Mutating a nanobody against a Bacteroidota HPt domain-containing protein

The starting design is a 122-residue nanobody (VHH) that rests all three of its CDR loops on a mostly helical surface of its target, an HPt domain-containing protein from Bacteroidota. All structures and binding effects described here are predicted by computer, and none is measured in a laboratory.

Target sequence, possibly one domain of the protein: MNSGANHNHFAFSHPFNDQYINELYDNDPILIDETFGDVIREYSPMLQDVFVCYRAGDIRALRSAIHRIKPLLGYVGLTSIQSECQQFESNCERDVFPSLHDDFATLSANLTSAKALIEGEKARLEAFLNSR

Starting design: QVQLQESGGGLVQAGGSLRLSCAASGTLSSYSILGWYRQAPGKEREFVATIFPFGITKYADSVKGRFTISRDNAKNTVYLQMNSLKPEDTAVYYCAVKDFGGGVGGSVDTYWGQGTQVTVSS

Folding the sequences together gives this model.
Amino acid sequence: MNSGANHNHFAFSHPFNDQYINELYDNDPILIDETFGDVIREYSPMLQDVFVCYRAGDIRALRSAIHRIKPLLGYVGLTSIQSECQQFESNCERDVFPSLHDDFATLSANLTSAKALIEGEKARLEAFLNSR
Amino acid sequence: QVQLQESGGGLVQAGGSLRLSCAASGTLSSYSILGWYRQAPGKEREFVATIFPFGITKYADSVKGRFTISRDNAKNTVYLQMNSLKPEDTAVYYCAVKDFGGGVGGSVDTYWGQGTQVTVSS
Repeated sequence: MNSGANHNHFAFSHPFNDQYINELYDNDPILIDETFGDVIREYSPMLQDVFVCYRAGDIRALRSAIHRIKPLLGYVGLTSIQSECQQFESNCERDVFPSLHDDFATLSANLTSAKALIEGEKARLEAFLNSR
Repeated sequence: QVQLQESGGGLVQAGGSLRLSCAASGTLSSYSILGWYRQAPGKEREFVATIFPFGITKYADSVKGRFTISRDNAKNTVYLQMNSLKPEDTAVYYCAVKDFGGGVGGSVDTYWGQGTQVTVSS
């Protein structure tokens, strides 16, 4: 018998910012699950656009593509990657290629891995919601 | 910083309708989360409705089916359509914005409007 747990709590795992997510969505895991699903659907096209802009060598377009994908990371609480996006946007305002290549290599690796992280955490959340 | 101004409150008879508006000044992105809360005399402020990214909406059980939240990004405005009003809906209604795109390091900033009075007479 589960006298005190009630099984209504889900803790997001690192690197997701659990406190931030719960503050943003008022501790509503069903809403969070729906939002994660929407982010997953939007993420791949936005990431593809980032790489297209980078390969074109167009700093202004690249900055704009990063600006557009950045909120998606916030919606799902990947706040460290969101901060990297913010820093990269700032760098685009001051720097030119090729000085941005190393910064982009780091950011793009993190952006590329983020989709799998989001999918995995959504699966964990769905398992929690189904077991309630 | 976002500043919010509610309008559309007033006195209405039970069964009537009102539409609340909340105009935002400053930088309100299409990704901001907007909501309506209310506070009746002698009670704590309570959640009414929220509109989330991608058009997802959430409502308090007491208003489901009667209230509709919507957003007009071109006008930087969020609306609350209130139908089938009951005396229990009497409260000061507050607009709120949660800004998660303006904080570095993962903070969520919440901005509140001044409130608009809704009074539903029996």

Residues are numbered sequentially along each chain, not by an antibody scheme. In the binder's CDR1, Y31 lies against target P71 and I33 against target L24. In CDR2, F52 meets target Y25, while P53 and F54 meet target Y75. In CDR3, F100 nestles among target Y20, L24, G74 and Y75, and V108 touches target Y20, E23 and L24. Binder K98 leans on target L24, hydrogen-bonds to the backbone of target E23 and forms a salt bridge with target D26.

Each trial mutates the parent, meaning the best design so far, and is compared with it.

1. What does G102I, in CDR3, do to the starting design? Result: Predicted binding is reduced. The glycine has no lasting contact with the target, whereas the isoleucine reaches target Q86. That gain does not explain the outcome, though the loop may need glycine's flexibility.

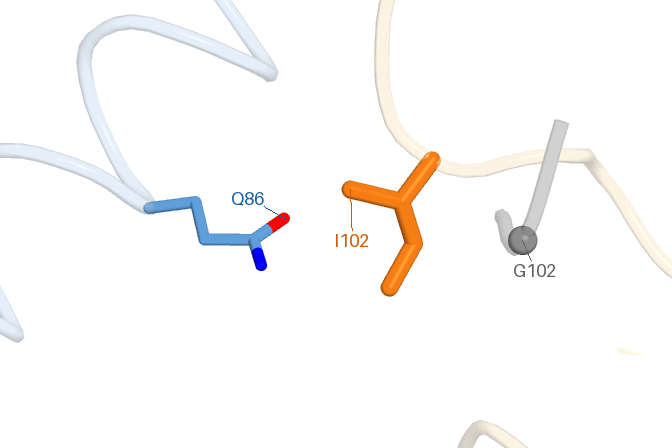
G102I beside target Q86, with the old binder laid onto the new pose, the old residue gray, the new one orange and the target's residues blue. Each close-up shows one of several predicted models, with close polar atoms joined by dashes; the text goes by what most predictions agree on, which may be fewer bonds.

2. How does S107W, also in CDR3, fare? Result: It scores below the parent. The serine only brushes target Y20, and with tryptophan the model cannot place the binder reliably. The large ring may be hard to fit at this edge of the interface.

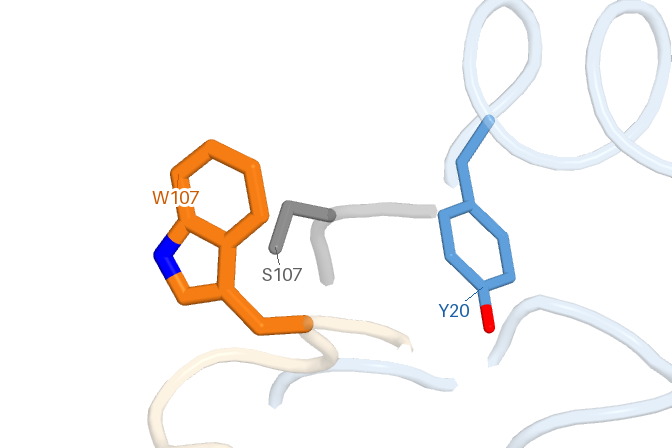
S107W, shown with target Y20.

3. What follows from the neighboring mutation G106S? Result: The variant is less likely to bind, by the model. Binder G106 grazes target N17, Y20 and T79, and the serine version has no dependable pose. Even a small side chain may crowd this spot or alter the loop's turn.

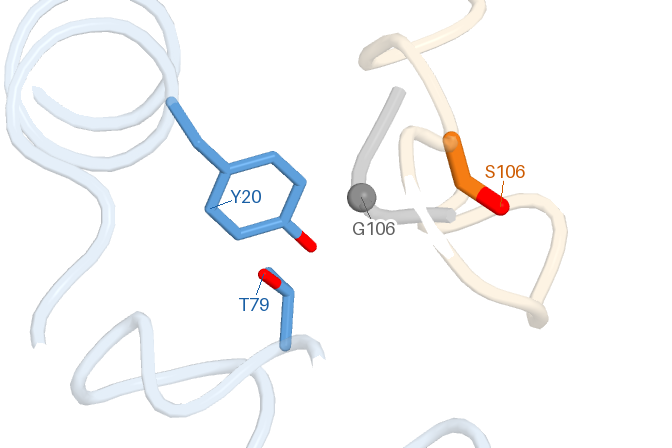
G106S, shown with target Y20 and T79.

4. What happens when G102I and G106P are combined? Result: Predicted affinity is lower. Neither glycine has much contact with the target, and the variant's placement is uncertain. G102I alone still gives a defined pose, so the proline, which restricts the backbone, may add a difficulty of its own.

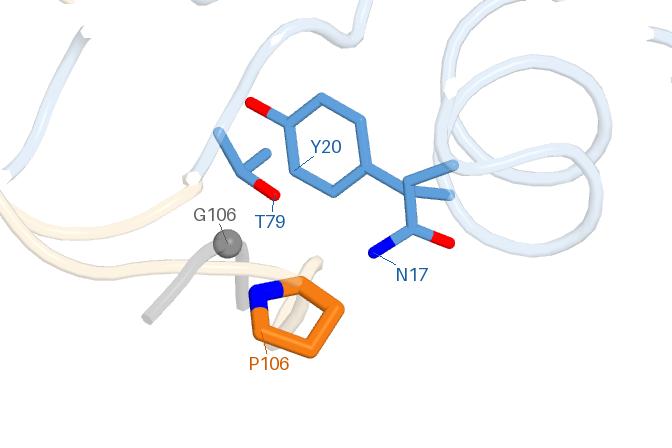
G106P, shown with target N17, Y20 and T79.

5. How does K98R, which keeps the positive charge in CDR3, compare with the parent? Result: It is predicted to be damaging. The lysine engages target E23, L24 and D26, while arginine yields no trustworthy pose. Charge alone seems insufficient, and the broader guanidinium group may not fit where lysine's compact tip does.

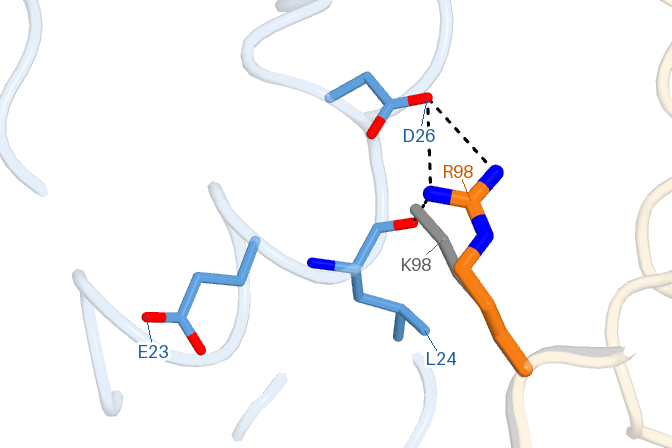
K98R, shown with target E23, L24 and D26.

6. What is the effect of G106I? Result: The variant scores below the parent. The glycine's light contact with target N17, Y20 and T79 gives way to an unresolved pose. As with serine, limited room or a need for backbone freedom could be responsible.

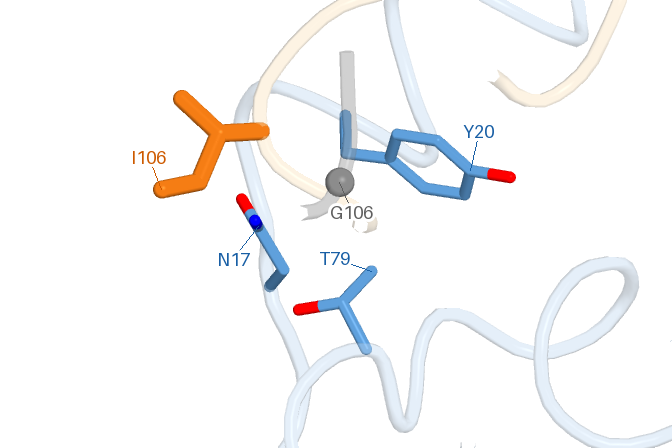
G106I laid onto the earlier design's pose, with target N17, Y20 and T79.

7. What does F54K do in CDR2? Result: Predicted binding is reduced. The phenylalanine rests against target Y75, and the lysine variant cannot be positioned with confidence. A flexible, charged chain is probably a poor substitute for a ring on this surface.

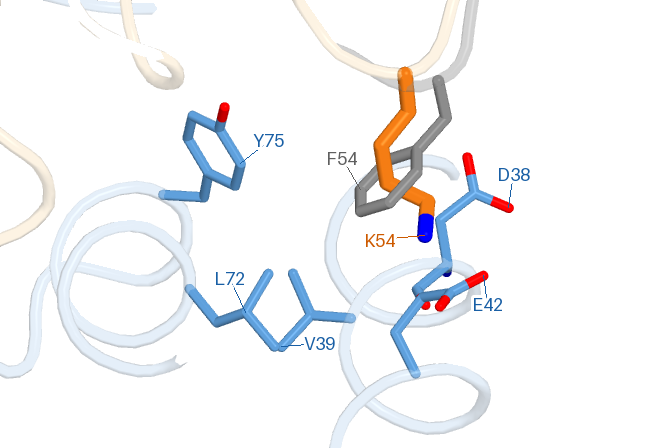
F54K laid onto the earlier design's pose, with target D38, V39, E42, L72 and Y75.

8. How does the design respond to V108K in CDR3? Result: By the model, it is less likely to bind. The valine covers target Y20, E23 and L24. Lysine could in principle pair with that glutamate, but no reliable pose emerges, which suggests that compact nonpolar contact matters more here.

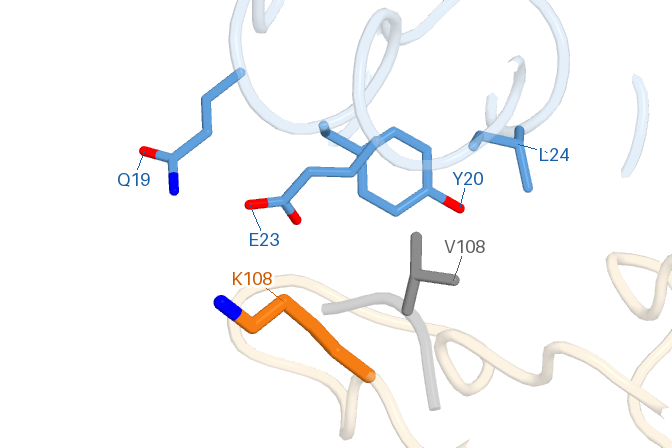
V108K, shown with target Q19, Y20, E23 and L24.

9. What comes of G106N? Result: Predicted affinity is lower. Asparagine can often adopt glycine-like backbone angles, yet placing it near target N17, Y20 and T79 leaves the pose in doubt. Polar and nonpolar replacements both score below glycine, so having a side chain at all may be the problem.

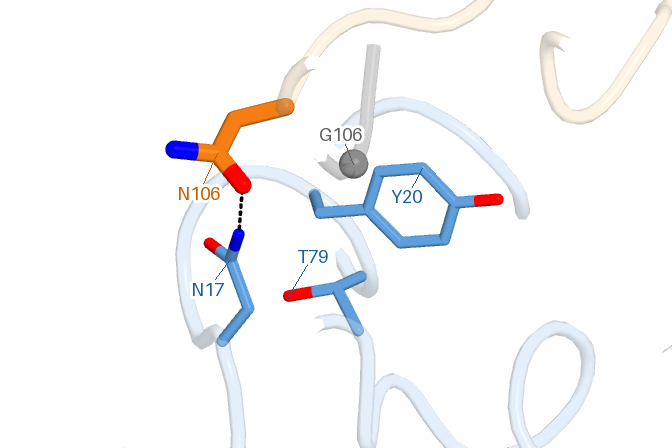
G106N, shown with target N17, Y20 and T79.

10. What does F52L do in CDR2? Result: Predicted binding is improved, and this variant becomes the parent. The phenylalanine touches target Y25, whereas the leucine settles against target Y75. A smaller side chain that is still hydrophobic may let the loop sit more snugly around that tyrosine.

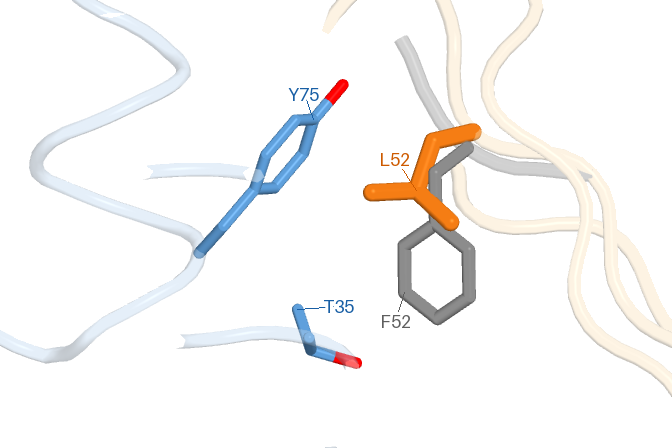
F52L with target T35 and Y75, the old binder laid onto the new pose.

11. With F52L carried forward, how does F100T fare in CDR3? Result: It is predicted to be damaging. The phenylalanine spans target Y20, L24, G74 and Y75, but threonine keeps only L24, probably because it is too short to fill the space. The parent's salt bridge between binder K58 and target E34 also disappears.

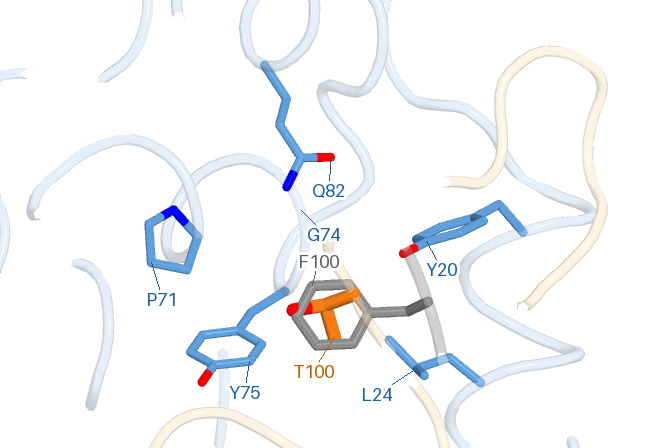
F100T, shown with target Y20, L24, P71, G74, Y75 and Q82.

12. What is the effect of G103T in CDR3? Result: It scores below the parent. The glycine skims target Q86, and the threonine finds no steady partner. Binder V104 gains contact with target S83 and Q86, while binder K58 loses its salt bridge to target E34. The loop appears to rearrange at a cost that the new contacts do not repay.

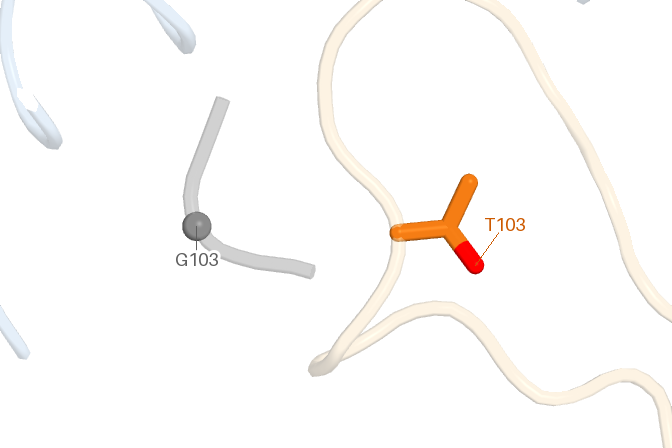
G103T, with the old binder laid onto the new pose and no target residue near enough to draw.

13. What happens when K98R and F100Y come together? Result: Predicted affinity is far lower. In the parent, these binder positions hold target D26 and the patch formed by target Y20, L24, G74 and Y75. The variant has no reliable pose. K98R is already unfavorable in the earlier parent, but F100Y is not tested alone, so its share is unknown.

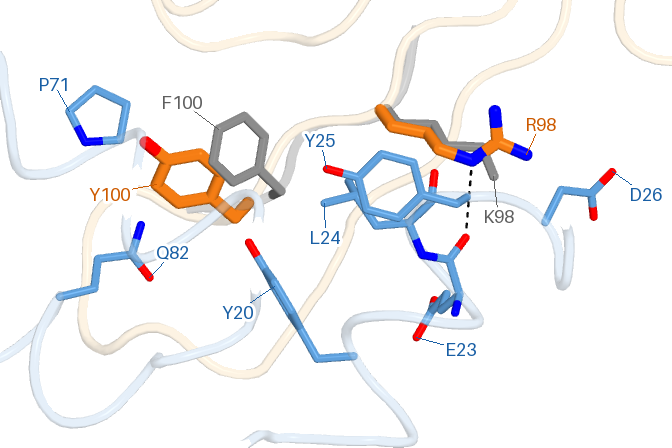
K98R and F100Y, shown with target Y20, E23, L24, Y25, D26, P71 and Q82.

14. How does F54Q compare with the parent? Result: Predicted binding is reduced. The phenylalanine in this parent touches target L72 and Y75. Glutamine keeps both, adds target P71, and hydrogen-bonds to target Y75 and the backbone of target R68, while the bridge from binder K58 to target E34 is lost. The new bonds may not make up for burying a polar amide in place of a ring.

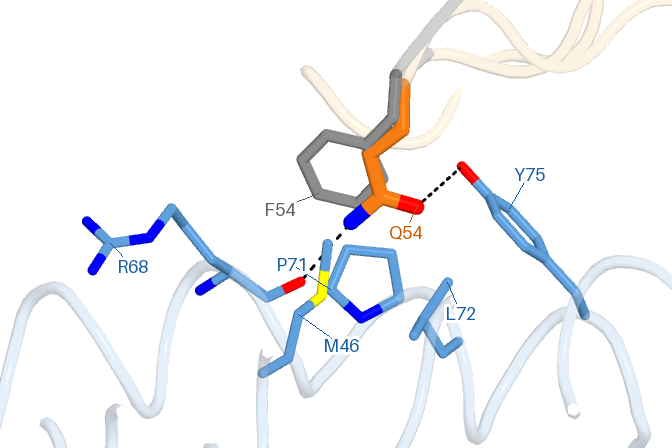
F54Q, shown with target M46, R68, P71, L72 and Y75.

15. What do G106V and S107V do as a pair? Result: The variant is much less likely to bind, by the model. The original residues lie lightly against the target around its Y20, and with the valines the pose is unresolved. Adjacent branched side chains may stiffen or crowd CDR3, though their effects cannot be separated.

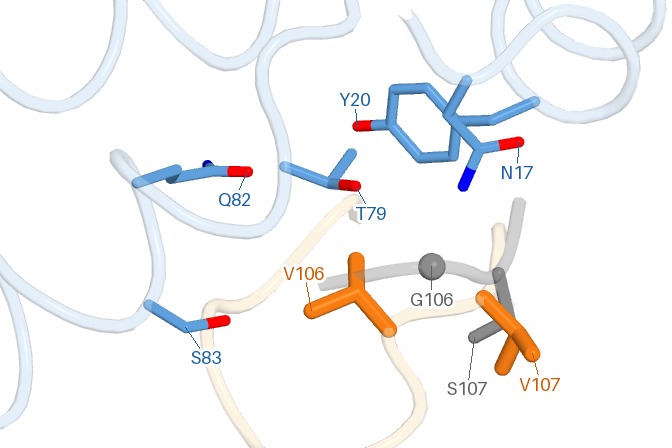
G106V and S107V, shown with target N17, Y20, T79, Q82 and S83.

16. How does Y31Q in CDR1 fare alongside T57R in CDR2? Result: The pair scores below the parent. Binder Y31 lies against target K70 and P71 and hydrogen-bonds to that lysine, whereas glutamine retains only the proline contact. Binder position 57 has no steady contact before or after. Losing the tyrosine is a plausible cause, but neither mutation is isolated.

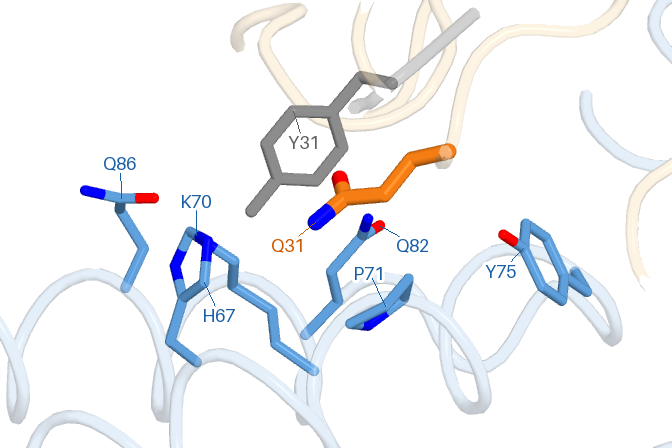
Y31Q, shown with target H67, K70, P71, Y75, Q82 and Q86.

17. What follows from L52E together with S107L? Result: Predicted binding is sharply reduced. In the parent, binder L52 rests on target Y75 and binder S107 grazes target Y20, but the variant cannot be placed with any certainty. A charge at a hydrophobic contact, added bulk in CDR3, or both may be responsible.

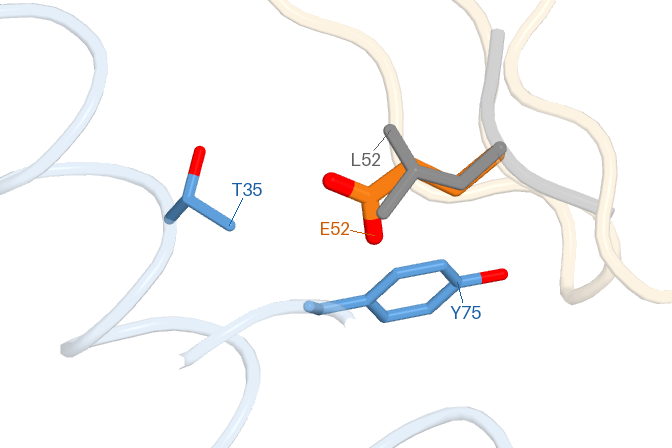
L52E, shown with target T35 and Y75.

18. What do P53L and F54Y do together in CDR2? Result: Predicted affinity is far higher, and both mutations are kept. The proline touches only target Y75, while the leucine contacts target P71 as well and hydrogen-bonds to target Y75 through its own backbone. Binder Y54 keeps target L72, trades target Y75 for M46 and hydrogen-bonds to the backbone of target R68. The backbone of binder Y31 also gains a hydrogen bond to target Y75, although binder K58 loses its bridge to target E34. Replacing proline frees a backbone NH, and tyrosine adds a hydroxyl while retaining a ring. Either could help, and neither can be credited alone.

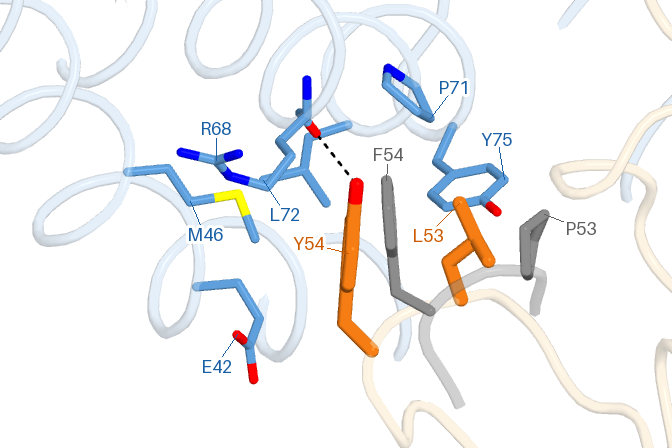
P53L and F54Y, shown with target E42, M46, R68, P71, L72 and Y75.

The best design overall carries F52L, P53L and F54Y. It scores far above the starting design, and its interface is predicted with confidence.

Final design: QVQLQESGGGLVQAGGSLRLSCAASGTLSSYSILGWYRQAPGKEREFVATILLYGITKYADSVKGRFTISRDNAKNTVYLQMNSLKPEDTAVYYCAVKDFGGGVGGSVDTYWGQGTQVTVSS

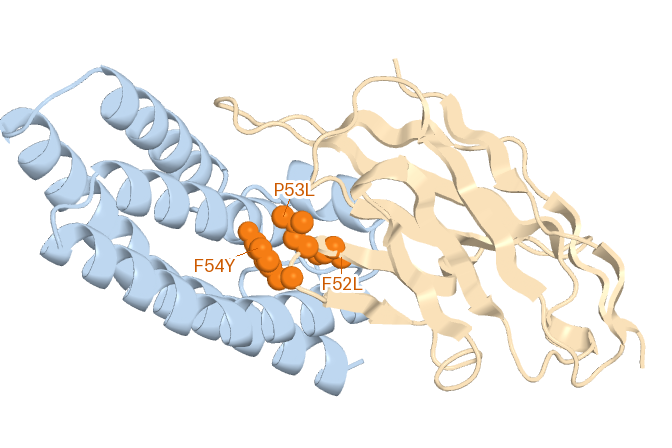
The whole final complex, with the target pale blue, the binder pale orange and the side chains that differ from the start as orange spheres.

The predictions favor a binder that covers the target's Y20, L24, P71, L72 and Y75 with hydrophobic and aromatic side chains. In the binder's CDR2, that means leucine at 52 and the pairing of leucine at 53 with tyrosine at 54, supported by Y31 and I33 in CDR1. In CDR3, it means phenylalanine at 100, a compact nonpolar valine at 108, and lysine at 98 to meet target D26. Around this core in the final model, binder Y37 hydrogen-bonds to target D26, binder F47 touches target L31, and binder I56 and K58 meet target D38, the lysine through a salt bridge.

The predictions disfavor replacing the binder's rings at 54 and 100 with non-aromatic polar or charged residues, and putting arginine at 98 or lysine at 108. They also favor keeping the binder's glycines at 102, 103 and 106 and a small residue at 107, even though these positions have little direct contact with the target.